Mutating a minibinder against a Sphingobium HTH domain-containing protein

The target was an HTH domain-containing protein from Sphingobium, or possibly one domain of it: MLNALFDRQQPMSVTELETHLRCTRRDLWAAIRHQHQLGNVRKDQPISLTASAHIAIAAGRLAGAMAVAA

The starting design was a minibinder of 93 residues: HRKLRAIERRLDELDRRVERTYAASEGTGEGPEAREAYEFFREFASGTRRLLGEAERREPATILRELAELAADFRRKARRGYRFFAEVFLGLQ

This is the structural model for those sequences.
């Protein structure tokens, strides 16, 4: 879910996320609630990353690029 | 140095995204957490650019090793003080 939101660079509806992740809507809402509790996604629809989550994922992607190059 | 160029391109892309995201976060109520994340990223990116700037005068293999060590250091910092980074920055699944 978080990787899809980061790569899309735009908010995604629940329907779009269901299609992209190929999961049930029940499982998707459970993941959204969990990520909202962690502060990684916003409560409102369409579903979007918080600014801190965007930046944290970007830092992780930069670190990953160093591991791949090594 | 092809690997170093790949890291630099990735940094440039991520830097643009982070700057845009941080700028959009102003006045949204997410400011304190976004600022904390932004400062962490900037420190990491700044260290990365410094090492990339040394590539003309140093062996590429040494620079790549130091970049990996920098990434490992920043992963340790995330564990110690940035709970919202723990799942995301460390790549936990």
């Amino acid at each position: 879910m978080l990787n899809a939101l980061f790569d899309r660079q735009q908010p995604m509806s629940v329907t779009e996320l269901e299609t992209h992740l190929r999961c049930t809507r029940r499982d998707l809402w459970a993941a959204i609630r969990h990520q909202h509790q962690l502060g990684n996604v916003r409560k409102d629809q369409p579903i979007s990353l918080t600014a801190s989550a965007h930046i944290a994922i970007a830092a992780g992607r930069l670190a990953g690029a160093m591991a791949v190059a090594a | 140095h092809r690997k170093l160029r790949a890291i630099e391109r990735r940094l440039d892309e991520l830097d643009r995204r982070v700057e845009r995201t941080y700028a959009a976060s102003e006045g949204t109520g997410e400011g304190p957490e976004a600022r904390e994340a932004y400062e962490f990223f900037r420190e990491f990116a700044s260290g990365t650019r410094r090492l990339l700037g040394e590539a003309e005068r140093r062996e590429p293999a040494t620079i790549l090793r130091e970049l990996a060590e920098l990434a490992a250091d920043f992963r340790r910092k995330a564990r110690r003080g940035y709970r919202f980074f723990a799942e995301v920055f460390l790549g936990l699944q």

All structures and binding effects described here were predicted by computation, and none was measured in a laboratory.

The site centred on an alanine-rich helical stretch of the target, from A51 to A69, in which I55, L62 and M66 offered larger nonpolar side chains. Target F6, Q9, R42 and T50 lay alongside. The binder met this surface with four helices. Mutations always refer to the binder, and each mutant was made from, and compared with, the best design so far.

Mutant 1. With R17E+R75D, predicted affinity stayed about level with the starting design. On helix 1, R17 had rested against target F6 and Q9 and hydrogen-bonded to the F6 backbone. Glutamate exchanged these contacts for a hydrogen bond to Q9, which may have compensated. On helix 3, R75 had only grazed target A63 and G64, so aspartate had little to lose. Neither mutation was kept.

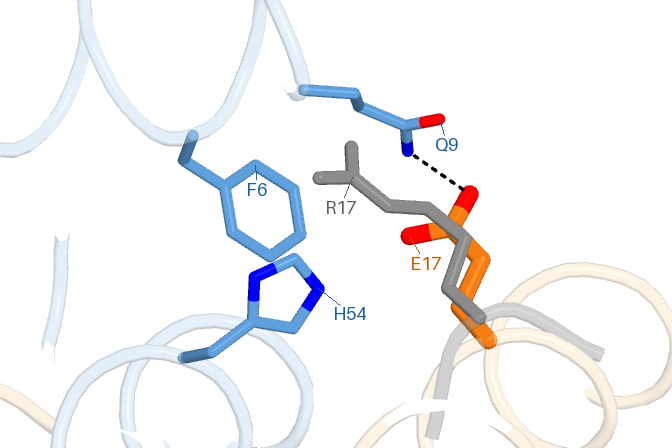
R17E is shown with target F6, Q9 and H54, with the old side chain gray, the new one orange and target residues blue. In every panel, a dashed line is a polar contact in that particular model; the description keeps to bonds found in a majority of the models.

Mutant 2. Modelling F41L+V88L suggested poorer binding to the target. F41 on helix 2 had covered target I55, A58 and A59, while V88 on helix 4 had met target A56 and I57. The mutant could not be placed reliably, leaving its contacts unknown. Leucine may have failed to fill the space left by the aromatic ring, but this pair alone could not assign the blame. It was discarded.

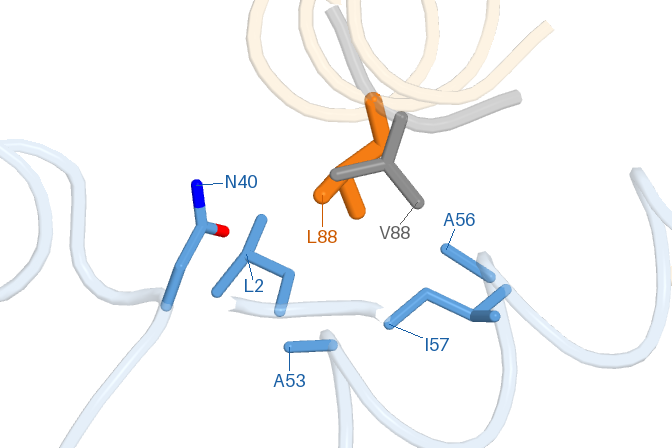
V88L is shown with target L2, N40, A53, A56 and I57.

Mutant 3. K3L+E30R was a large setback for predicted binding. K3 on helix 1 had hydrogen-bonded to the backbone of target A69. E30 on helix 2 had formed a salt bridge with target R42, lain against T50 and hydrogen-bonded to the A51 backbone. No dependable structure of the complex emerged. Still, a leucine side chain cannot form hydrogen bonds, and arginine would have brought a positive charge near target R42, so either could have hurt. Both were dropped.

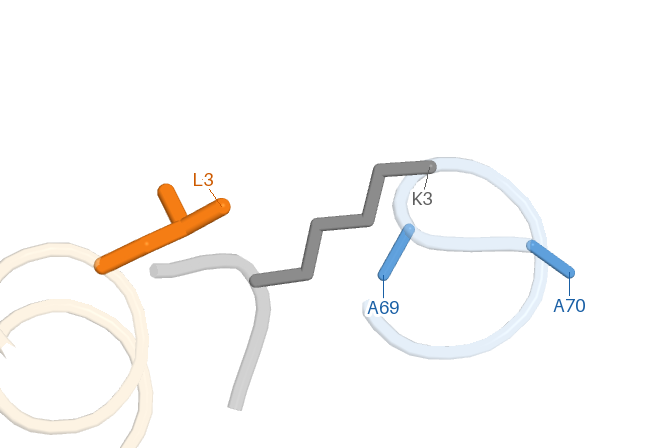
K3L is shown with target A69 and A70, with the mutant superimposed on the earlier design's pose.

Mutant 4. When V18L+E30W was made, computed binding fell sharply. V18 on helix 1 had touched target I55, but the mutant's position was too uncertain to reveal what leucine did. Tryptophan removed the carboxylate that had paired with target R42 and added considerable bulk. Two severe losses now shared the replacement of E30, which pointed to that residue without isolating it. The starting design was retained.

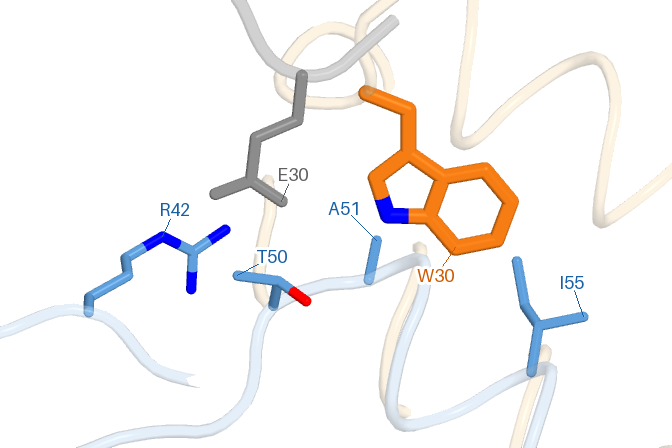
E30W is shown with target R42, T50, A51 and I55.

Mutant 5. The R75Q+V88I mutant was predicted to bind about as tightly as the best design so far. Isoleucine met target A56 and I57 just as valine had, so its extra carbon found no new partner. Glutamine gave up the faint contact of R75 with target A63 and G64. The pair was not carried forward.

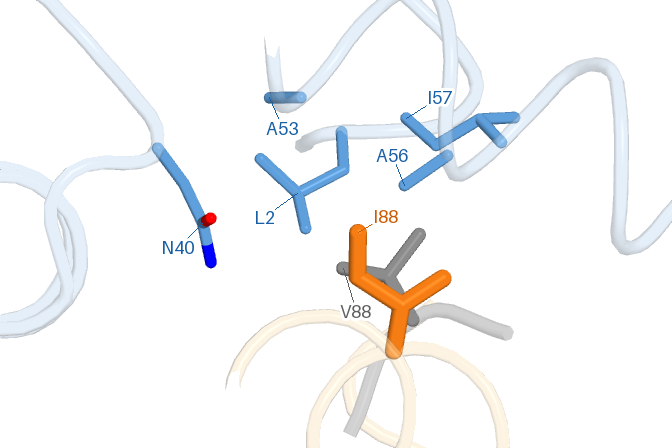
V88I is shown with target L2, N40, A53, A56 and I57.

Mutant 6. With R10L+V88L, predicted affinity improved over the best design so far. R10 on helix 1 had sat close to the like charge of target R61, whereas the uncharged leucine settled against target L62. L88 reached target A53 as well as A56 and I57. Reduced repulsion and broader packing could both have helped, although binder I7 lost target A69 and binder L14 lost target R61. The tolerance of V88L here also made F41L the likelier culprit in mutant 2. Both mutations were kept.

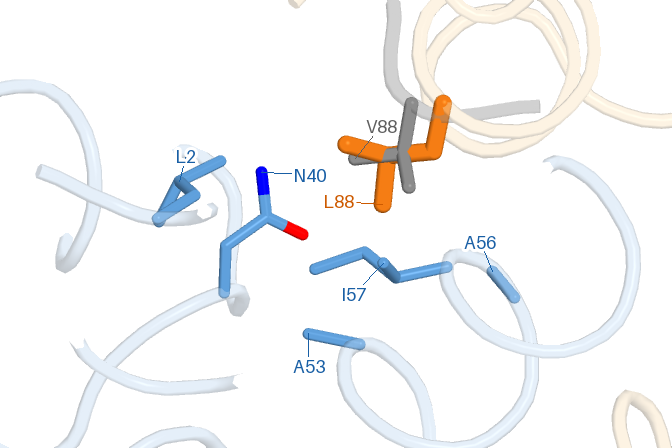
V88L is shown among target L2, N40, A53, A56 and I57.

Mutant 7. Calculations on R17K+L88F indicated weaker binding. Lysine still touched target Q9, but lost the arginine's packing against F6 and its hydrogen bonds to the F6 backbone and H54. Phenylalanine left the patch formed by target A53, A56 and I57 and merely brushed N40. Since valine, isoleucine and leucine had all fitted there, the rigid ring was perhaps too large. The pair was rejected.

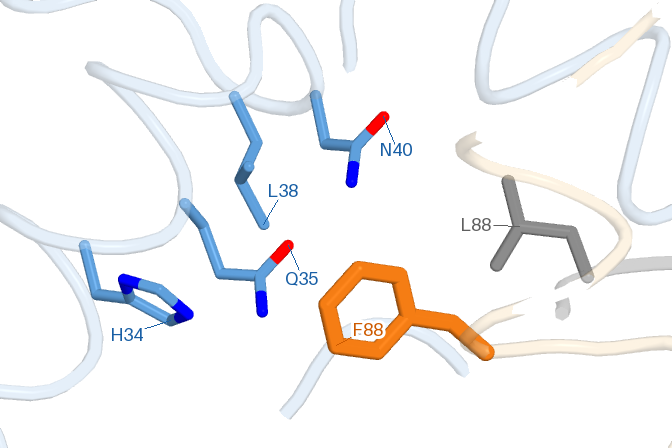
L88F is shown with target H34, Q35, L38 and N40, with the old binder superimposed on the new pose.

Mutant 8. T21V+F89Y was predicted to be a neutral change. On helix 1, valine preserved the threonine's packing against target A51 and H54 and added I55, but sacrificed a hydrogen bond to H54. Binder R17 also came to lie against that histidine. On helix 4, tyrosine covered target A56 and A59 as phenylalanine had. Gains and losses apparently balanced, and neither mutation was adopted.

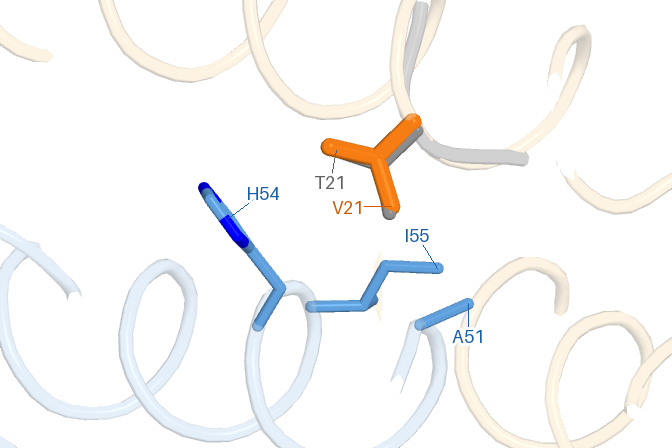
T21V is shown with target A51, H54 and I55.

Mutant 9. When H1S+R75Q was introduced, predicted binding went up. Neither histidine nor serine at the binder's N terminus made lasting contact with the target, and glutamine lost the packing that R75 now had against target A63. The contacts therefore did not explain the gain. R75Q had also been part of a neutral pair in mutant 5, on a different background, so the credit remained unassigned. This mutant became the best design so far.

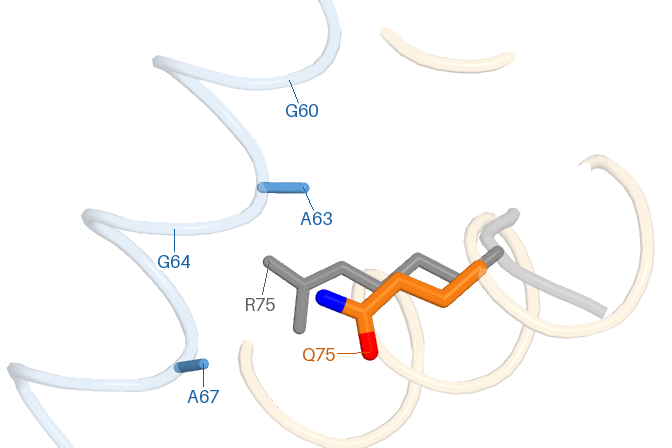
R75Q is shown with target G60, A63, G64 and A67.

Mutant 10. The E33D+Q93S complex was modelled as about as tight as that of the best design so far. On helix 2, either acidic residue only skimmed target S52. At the binder's C terminus, Q93 had leaned on target N3, which the shorter serine scarcely reached. These peripheral contacts seemed to matter little, and the mutations were left behind.

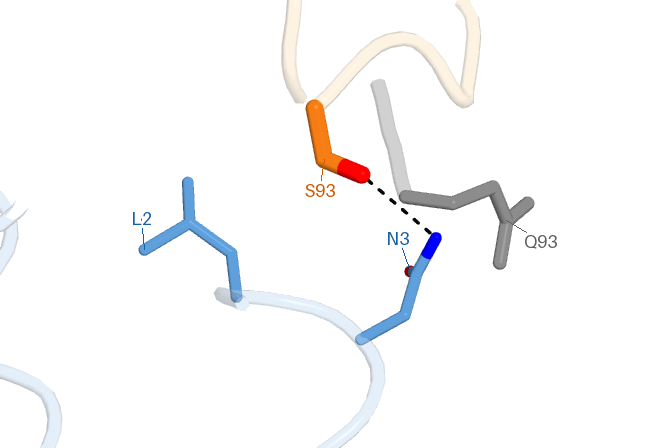
Q93S is shown with target L2 and N3, with the old binder superimposed on the new pose.

Mutant 11. With F41M+F85L, predicted affinity diminished. Methionine held on to target I55 and A59 but lost A58, while leucine on helix 4 met target A56 as F85 had. Alanines leave room for a broad ring to lie close to a helix, and a flexible methionine may have filled that room less well. This agreed with mutant 2, although neither changed F41 alone. Both phenylalanines stayed.

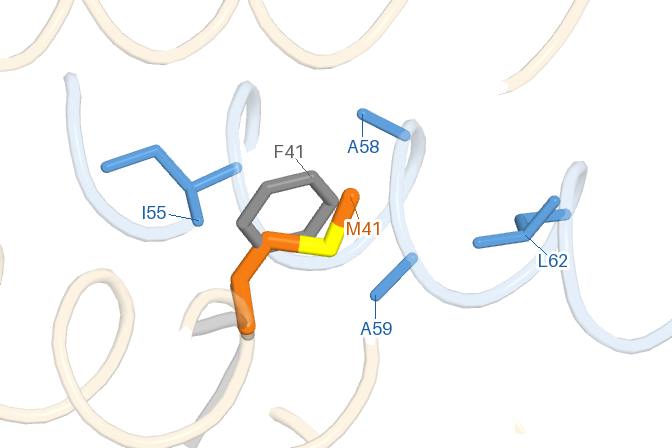
F41M is shown with target I55, A58, A59 and L62.

Mutant 12. Modelling A37L+Y38M suggested essentially unchanged binding. On helix 2, leucine contacted target S52 and I55 just as alanine had, and residue 38 remained at the fringe of I55. Binder E33 gained packing and a hydrogen bond with target S52, but binder F41 lost target I55 and A58. The changes seemed to redistribute contact without strengthening it, and they were not kept.

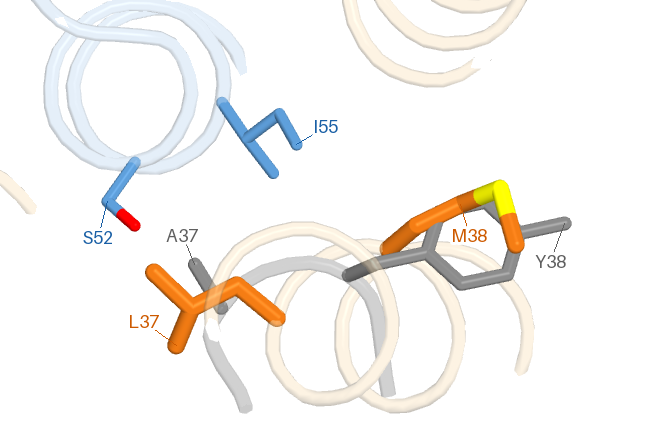
A37L+Y38M is shown with target S52 and I55.

Mutant 13. I7L+L11E came out neutral in the prediction. On helix 1, leucine at position 7 reached target A65 and A69 in addition to M66. Glutamate at position 11 still lay against target L62, presumably through its methylene groups. Wider packing may have offset the cost of a charge beside a nonpolar residue, or both effects may have been small. The design was left as it was.

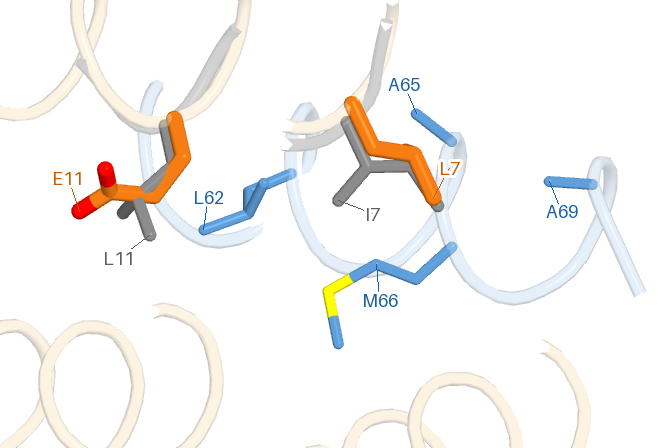
I7L+L11E is shown with target L62, A65, M66 and A69.

Mutant 14. When E30Y+F74I was made, computed binding went down. Tyrosine maintained none of the glutamate's contacts with target R42, T50 and A51. On helix 3, F74 had covered target A59 and A63, from which isoleucine fell away. Binder F44 picked up target A59, while binder L70 lost target M66. A polar anchor and nonpolar packing had disappeared together, so either loss could have been responsible. The pair was discarded.

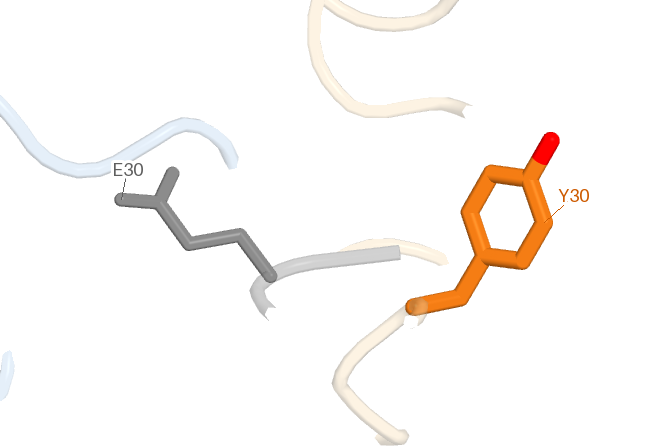
E30Y is shown with the old binder superimposed on the new pose and no target residue near enough to draw.

Mutant 15. The L10A+E30D mutant was expected to bind less tightly than the best design so far. Aspartate preserved the salt bridge to target R42 and the hydrogen bond to the A51 backbone, but packed against A51 instead of T50. L10 had lightly touched target R61, L62 and A65, of which alanine grazed only A65. Binder Y22 gained target I55, while binder L70 and A71 lost target M66. Keeping the charge was thus insufficient in this pair, and either shortening could have hurt. Neither was kept.

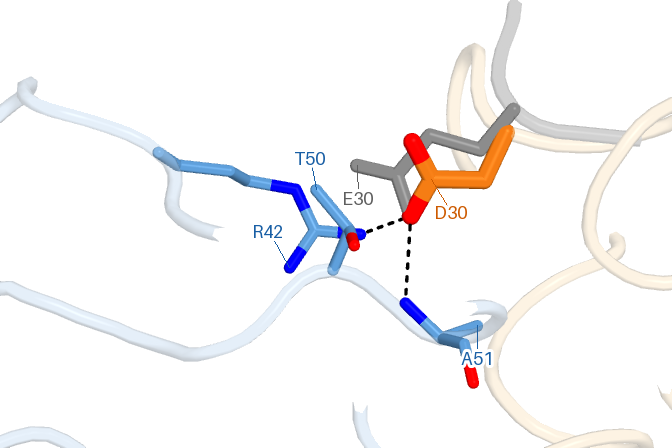
E30D is shown with target R42, T50 and A51.

Mutant 16. With R17L+F44V, predicted affinity rose. Leucine gave up the hydrogen bond to the target F6 backbone but packed against F6, Q9 and H54, suggesting that a nonpolar side chain suited the two rings. On helix 2, valine kept only L62 of the target L62, A63 and M66 that F44 had covered. Binder A71 gained target A67, while binder L14, F41 and L70 lost target F6, I55 and M66, respectively. With so much contact lost, the structure explained the gain only in part. Both mutations were carried forward.

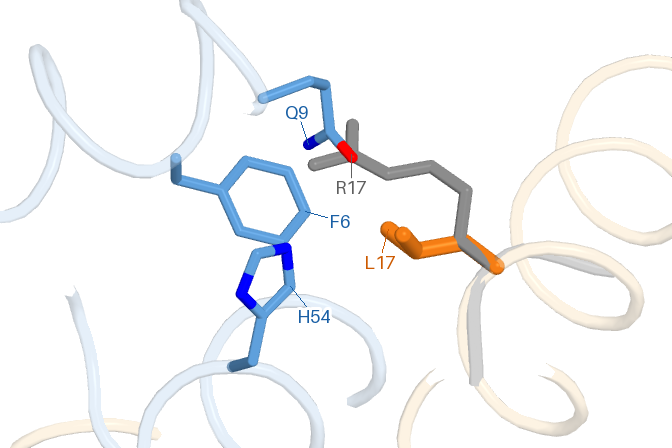
R17L is shown with target F6, Q9 and H54.

Mutant 17. Calculations on L11V+A34V pointed to poorer binding. V11 still met target L62, which binder L10 now also engaged. On helix 2, V34 added target S52 to the alanine's contact with A51. These contacts did not account for the decline. Valine's branched side chain is less favorable in helices than leucine or alanine, which offered one possible reason. The pair was dropped.

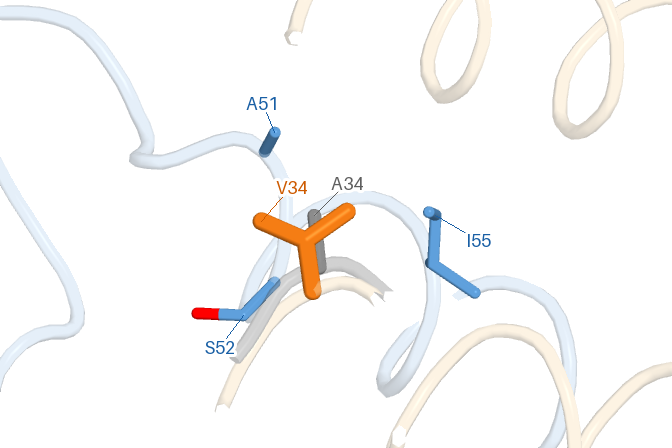
A34V is shown with target A51, S52 and I55.

Mutant 18. L10E+L67S was a major setback in the prediction. Glutamate only brushed target R61 and A65 and formed no salt bridge, despite its complementary charge. On helix 3, serine replaced the leucine's packing against target M66 with a hydrogen bond to its backbone. Binder A71 also lost M66, although binder I7 regained target A69. Removing nonpolar cover from the methionine was a plausible cause, though L10E may have contributed. Neither mutation was retained.

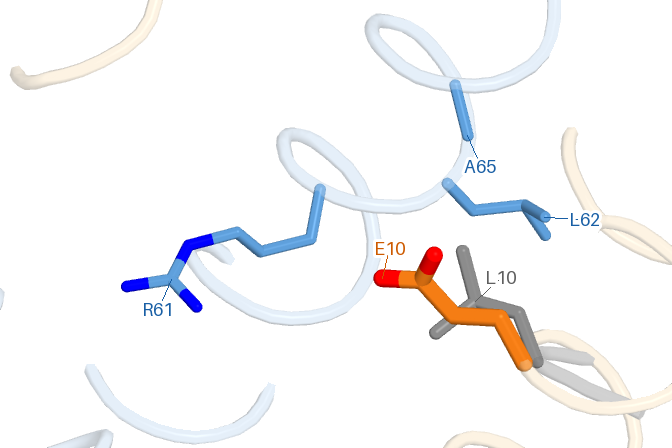
L10E is shown with target R61, L62 and A65.

The best design overall was mutant 16, which carried H1S+R10L+R17L+F44V+R75Q+V88L. It was predicted to bind far better than the starting design, and its interface was modelled with confidence.

Its sequence was: SRKLRAIERLLDELDRLVERTYAASEGTGEGPEAREAYEFFREVASGTRRLLGEAERREPATILRELAELAADFQRKARRGYRFFAELFLGLQ

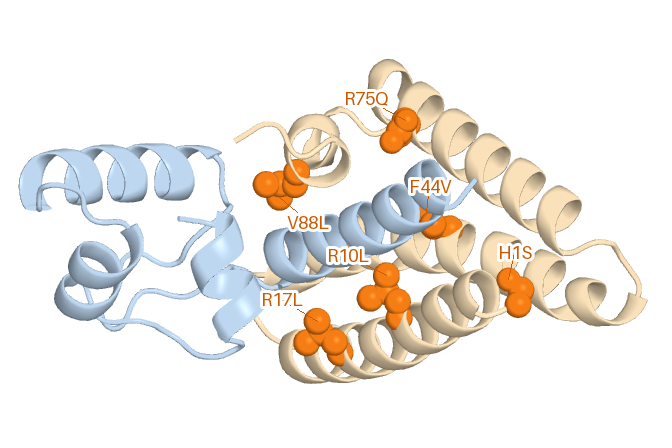
The whole final complex is shown with the target pale blue, the binder pale orange and the side chains that differ from the start as orange spheres.

The predictions favored a binder that surrounded the target's alanine-rich helix with nonpolar side chains. Binder L11, L14 and V44 met target L62, while V18, T21 and A37 met target I55, and I7, T48, L67 and A71 enclosed target M66. Aromatic rings at binder positions 41, 85 and 89 lay over the target's alanines. Leucine was favored at position 10 near target R61, at 17 beside target F6 and H54, and at 88 against target A53, A56 and I57. The main polar anchor appeared to be binder E30, paired with target R42 and the A51 backbone, since every mutant that replaced it lost predicted affinity.

Because mutations came in pairs, these individual preferences remained inferences. With that caution, the predictions argued against a positive charge beside target R61, an aromatic ring at binder position 88, valines at 11 and 34 together, and polar residues at 10 and 67 together. They most consistently favored keeping the binder's glutamate at 30 and phenylalanine at 41.